# Editing a nanobody against TsaB

The target is TsaB from a Clostridiaceae bacterium, the dimerization subunit of the tRNA threonylcarbamoyltransferase complex. The binder is a nanobody of 116 residues.

Target sequence: MLILTIDTSCSQMGVSLNEDNIILAEETINNKKTHSVKLMPAVDNVLTASNKVIDDVDLFAVVNGPGSFTGLRIGVSTAKAFAYTLDKPVIGVNTLDYLARSAANYKGLICPIIDARNDFVFFSLYRGNERIYDYKVDKVEWLFSLLEDFDEEVMFTGDGVLVHRETLKLKLGEKYKENAYPLLLGKPSFIADIAREKYESGQVDSDIEVYYMRKSQAERMKEEKAGKACK

Starting nanobody: QVQLQESGGGLVQAGGSLRLSCAASGNTDGIDYMGWYRQAPGKEREFVAGILGGITMYADSVKGRFTISRDNAKNTVYLQMNSLKPEDTAVYYCAALKLEEGKFYWGQGTQVTVSS

The site is a helical surface of the target. It offers nonpolar side chains such as Met40, Ile54, Ile74, Ala81, Phe82 and Leu86, mixed with serines and threonines and the charged Asp44, Asp55 and Arg73. Residues are numbered sequentially along each chain, without an antibody numbering scheme. All the structures and binding effects described here were predicted by computation, and none was measured.

In the starting model, the nanobody's CDR2 residues Leu52, Ile55 and Met57 shared the target's Phe82, with the first two also touching Met40. From CDR3, Leu99 and Glu100 lay against the target's Ile74 and made hydrogen bonds nearby. The binder's Tyr33 and Phe47 rested on the target's Thr85, and its framework Lys63 formed a salt bridge with the target's Asp55. Each design below was made from the baseline, meaning the best design up to that point, and compared with it.

1. Gly54→Arg + Glu101→Ser had a positive predicted effect. In CDR2, Gly54 had made no steady contact with the target, and the arginine just reached the target's Asp44. In CDR3, the serine only grazed the target's Arg73, as the glutamate had. A positive charge near an aspartate is chemically sensible, but these contacts were faint and the edits came together, so neither can be given the credit. Both were carried into the new baseline.

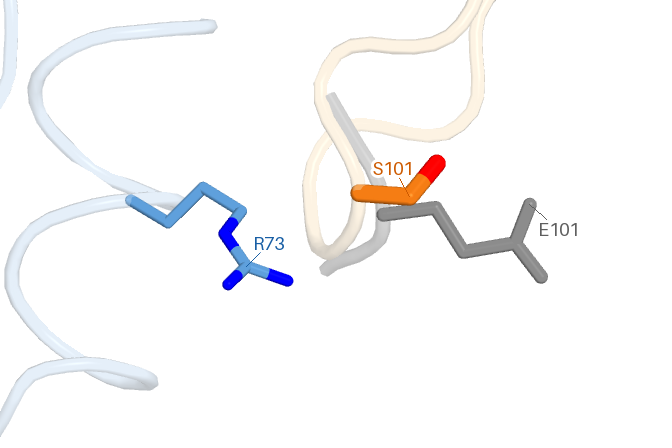
Glu101→Ser beside the target's Arg73, with the old side chain in gray, the new one in orange and the target in blue. These views use one predicted model apiece and draw its polar contacts as dashes; the text goes by what most predictions agree on, which may be fewer bonds.

2. With Met57→Phe, the predicted effect was strongly negative. In the baseline, this CDR2 methionine lay across the target's Phe82, Thr85 and Leu86. With phenylalanine, the nanobody could no longer be placed reliably on the target, so there were no new contacts to interpret. Both side chains are hydrophobic, but a rigid ring may not fit a space that a slender, flexible chain can follow. Met57 stayed.

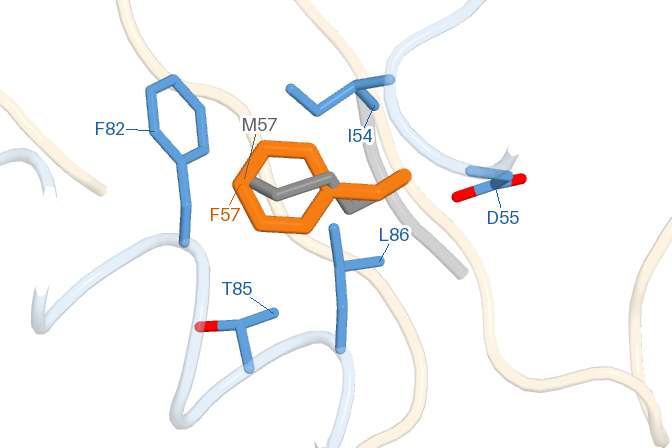
Met57→Phe with the target's Ile54, Asp55, Phe82, Thr85 and Leu86.

3. Gly53→Pro also had a large negative predicted effect. The glycine, in CDR2, had only brushed the target's Met40, and the proline version gave no trustworthy model of the complex. Glycine permits backbone angles and close approaches that other residues do not, so the loop may depend on it for shape or clearance. A residue can matter even when it hardly touches the target. The edit was dropped.

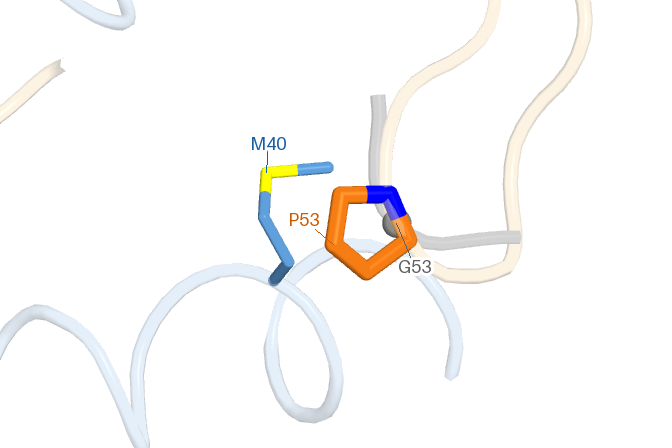
Gly53→Pro near the target's Met40.

4. For Gly53→Leu + Glu100→Val, the predicted effect was again heavily negative. The baseline had the binder's Gly53 at the edge of the target's Met40, while Glu100 leaned on the target's Ile74 and hydrogen-bonded to Arg73 through its backbone. After the edits, the binding arrangement was too uncertain to read. Losing the glycine could be enough to explain this, given design 3, but the valine may have contributed. Neither edit was kept.

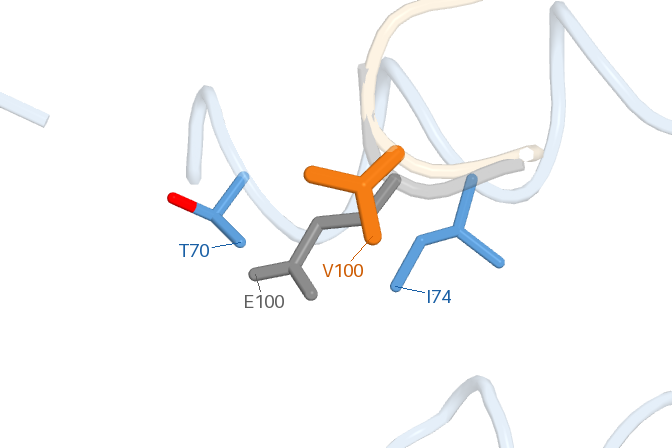
Glu100→Val with the target's Thr70 and Ile74.

5. Leu52→Phe produced a positive predicted effect. The leucine had sat against the target's Met40 and Phe82, and the phenylalanine kept both contacts while extending to Thr78. CDR3 adjusted too, with the binder's Leu99 gaining contact with the target's Ile74 and giving up its packing against Ser77 and Thr78. A nonpolar side chain with a longer reach probably filled this largely hydrophobic patch more completely. Phe52 joined the baseline.

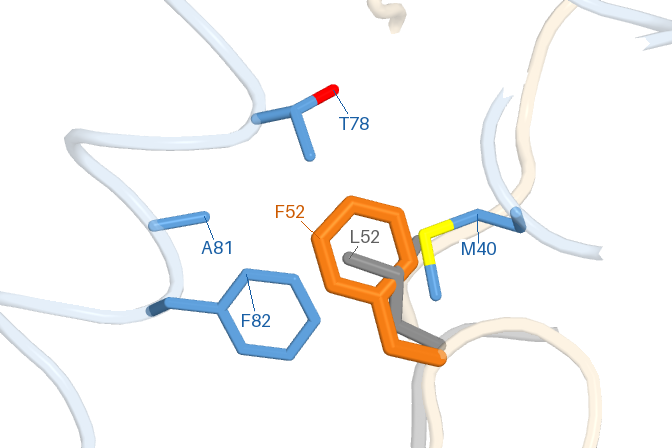
Leu52→Phe among the target's Met40, Thr78, Ala81 and Phe82.

6. The predicted effect of Met57→Leu was sharply negative. Like the methionine, the leucine touched the target's Phe82 and Leu86, but it traded Thr85 for the target's Ile54. That modest exchange does not obviously account for so large a loss. Since both a ring and a branched chain had fared badly here, the position seems to need methionine's unbranched shape as well as its hydrophobicity. The baseline was unchanged.

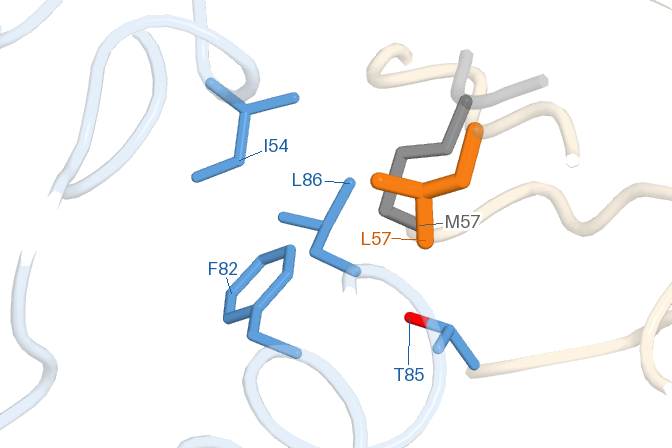
Met57→Leu with the target's Ile54, Phe82, Thr85 and Leu86.

7. Phe52→Arg + Thr56→Val had a strongly negative predicted effect. Before the edits, Phe52 was nestled against the target's Met40, Thr78 and Phe82, and its CDR2 neighbor Thr56 made only glancing contact with the target's Ile54. Afterward, no dependable model of the complex emerged. Pushing a charged group into a nonpolar patch is the likelier cause, although the valine was not tested alone. Both edits were discarded.

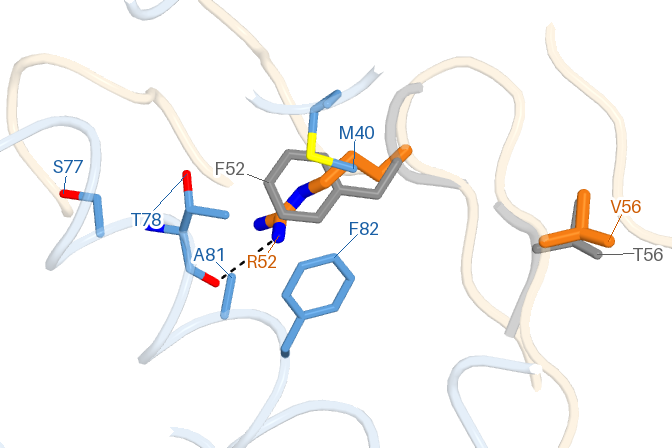
Phe52→Arg + Thr56→Val, with the target's Met40, Ser77, Thr78, Ala81 and Phe82.

8. For Glu100→Leu, the predicted effect was negative. The leucine preserved both the backbone hydrogen bond to the target's Arg73 and the contact with Ile74, and the binder's Leu99 even regained its packing against the target's Ser77. The contacts therefore do not explain the loss. One possibility is that an acidic side chain suits the surroundings of the positively charged Arg73, even without a salt bridge. Glu100 was retained.

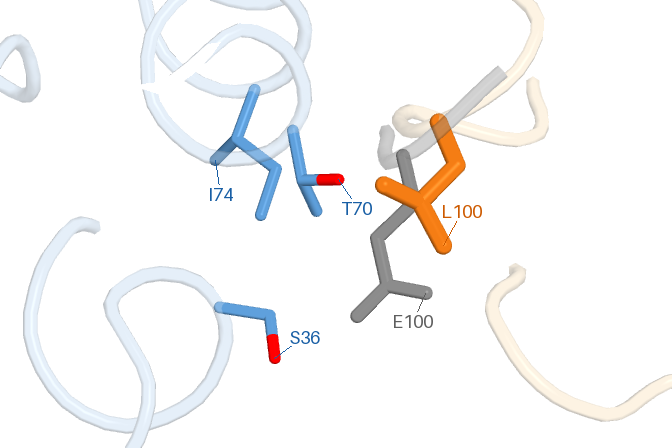
Glu100→Leu with the target's Ser36, Thr70 and Ile74.

9. Phe104→Tyr gave a positive predicted effect. This CDR3 phenylalanine had no lasting contact with the target, and the tyrosine barely reached the target's Ala81, too little to explain the gain. The added hydroxyl may have suited a partly exposed position or helped settle the loop. Tyr104 was carried forward. In the model of this new baseline, the binder's Phe52 also touched the target's Ala81, its Asp32 rested on Met40, and its Arg54 formed a salt bridge with Asp44.

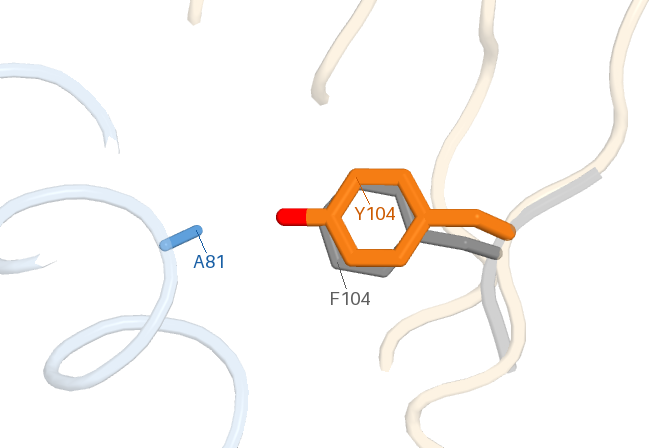
Phe104→Tyr beside the target's Ala81.

10. Gly53→Lys + Glu100→Arg came out with a large negative predicted effect. The lysine pressed against the target's Met40, which the glycine had only skimmed. The arginine made a backbone hydrogen bond to the target's Arg73 but lost the glutamate's contact with Ile74. Elsewhere, the binder's Ile55 moved off the target's Phe82 toward Val43 and Asp44, Phe52 lost Thr78, Asp32 lost Met40, and Leu99 picked up Ser77. A side chain at position 53 may have displaced CDR2, and a positive charge near Arg73 may have added repulsion, but the two effects cannot be separated. Neither edit was adopted.

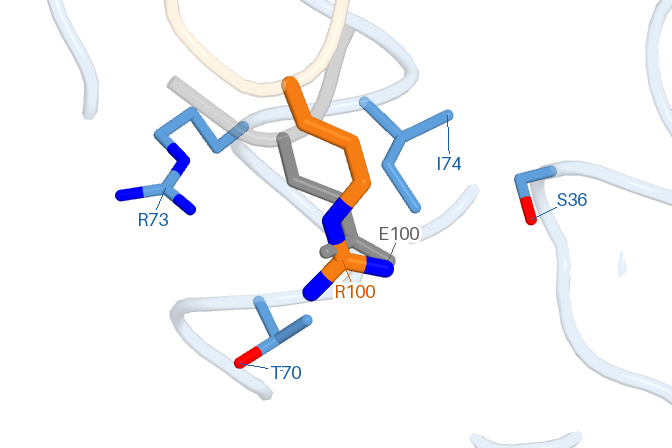
Glu100→Arg with the target's Ser36, Thr70, Arg73 and Ile74.

11. With Leu99→Val, the predicted effect was roughly neutral. The valine kept the leucine's contact with the target's Ile74 and its backbone hydrogen bond to Ser77, and also packed against that serine. Next door, the binder's Glu100 gained contact and a hydrogen bond with the target's Ser36, while Asp32 in CDR1 came away from Met40. The smaller hydrophobic residue apparently did the same job, helped by the fact that a backbone bond needs no particular side chain. With no clear gain, Leu99 stayed.

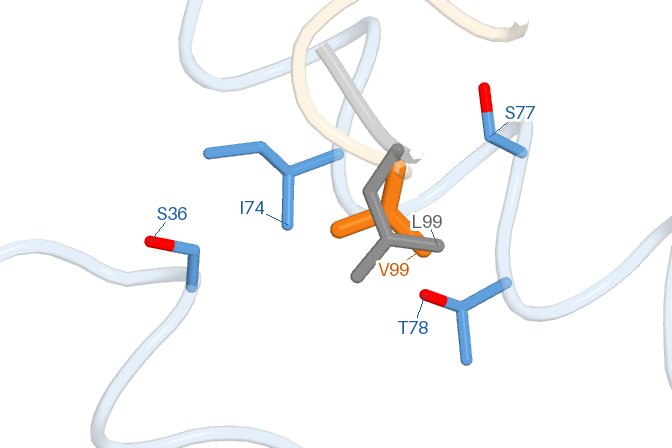
Leu99→Val with the target's Ser36, Ile74, Ser77 and Thr78.

12. The predicted effect of Phe52→Tyr was strongly negative. The tyrosine still lay against the target's Met40, Thr78 and Phe82, and it added a hydrogen bond to Thr78, but it lost Ala81. The binder's Arg54 also lost its salt bridge with the target's Asp44, Asp32 left Met40, and Ile55 gained contact with Val43. The hydroxyl may have been costly to bury, or may have nudged the loop out of position. Whatever the cause, the new hydrogen bond did not compensate, and Phe52 remained.

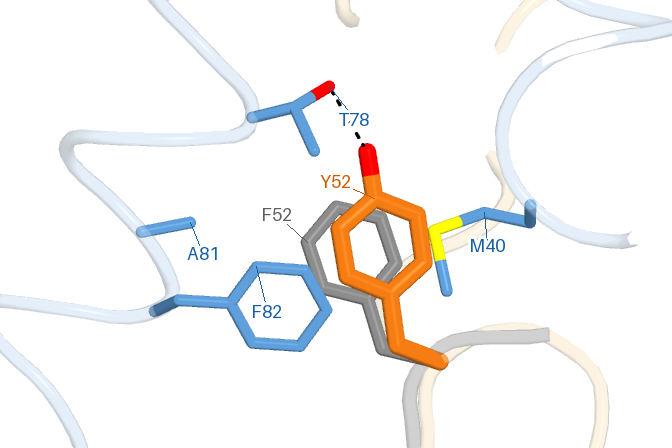
Phe52→Tyr among the target's Met40, Thr78, Ala81 and Phe82.

13. Glu100→Asp had a negligible predicted effect. The glutamate had packed against the target's Ile74, whereas the shorter aspartate only brushed Ile74 and Arg73. The binder's Asp32 again lost contact with the target's Met40. Leucine had kept the Ile74 contact and done worse, while aspartate mostly gave it up and held level, which suggests that negative charge matters more here than packing. The baseline kept its glutamate.

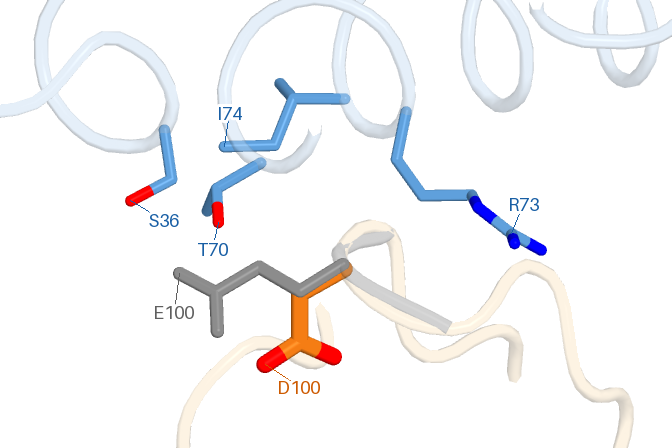
Glu100→Asp with the target's Ser36, Thr70, Arg73 and Ile74.

14. For Phe52→Met, the predicted effect was about neutral. Methionine reproduced the ring's contacts with the target's Met40, Thr78, Ala81 and Phe82, and the only loss was the contact between the binder's Asp32 and the target's Met40. An aromatic ring thus seems unnecessary, provided the side chain is nonpolar and long enough to span the patch. The edit was not carried forward.

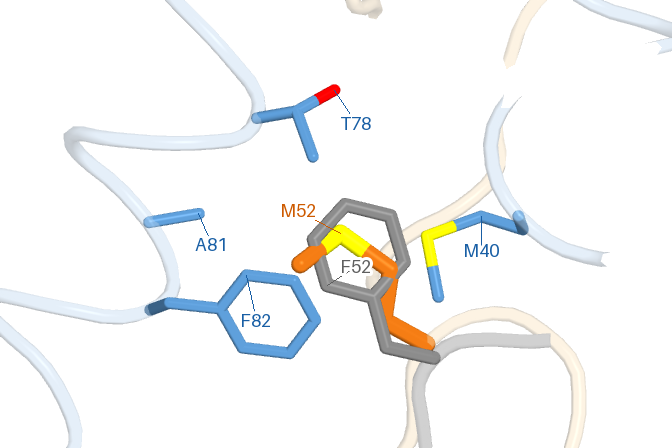
Phe52→Met among the target's Met40, Thr78, Ala81 and Phe82.

The best design overall was design 9, which carried Leu52→Phe + Gly54→Arg + Glu101→Ser + Phe104→Tyr. Its predicted binding was far better than that of the starting nanobody, and its interface was modelled with confidence.

Final nanobody: QVQLQESGGGLVQAGGSLRLSCAASGNTDGIDYMGWYRQAPGKEREFVAGIFGRITMYADSVKGRFTISRDNAKNTVYLQMNSLKPEDTAVYYCAALKLESGKYYWGQGTQVTVSS

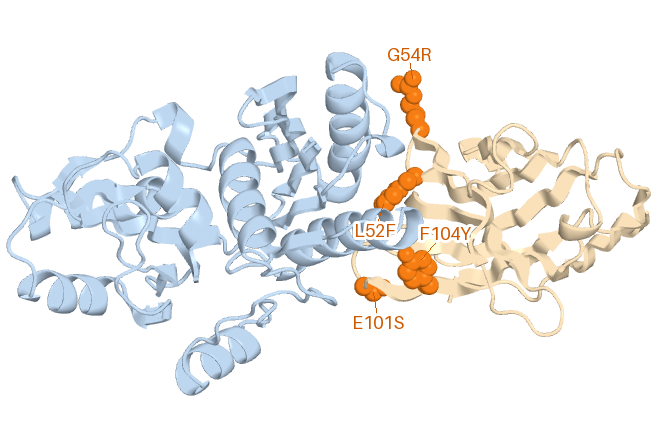
The whole final complex, with the target in pale blue, the binder in pale orange and the side chains that differ from the start as orange spheres.

For this target, the predictions favor a closely fitted hydrophobic CDR2 over Met40 and Phe82, carried by binder positions 52, 55 and 57. Position 52 did best with a long nonpolar side chain, either phenylalanine or methionine. Position 57 favored methionine, lying across the target's Phe82, Thr85 and Leu86. Ile55 was never varied, and neither were the framework residues Phe47, on the target's Thr85, and Lys63, paired with its Asp55.

In CDR3, the predictions favor leucine or valine at position 99 against the target's Ile74, an acidic residue at 100 near its Arg73, and tyrosine over phenylalanine at 104. The binder's Arg54, which pairs with the target's Asp44, and Ser101 are worth keeping together, since their benefit was only seen jointly.

They argue against tyrosine and probably arginine at binder position 52, leucine or phenylalanine at 57, and giving up the negative charge at 100. Gly53 is best left alone: every design that replaced it was predicted to do far worse, although only proline was tested by itself.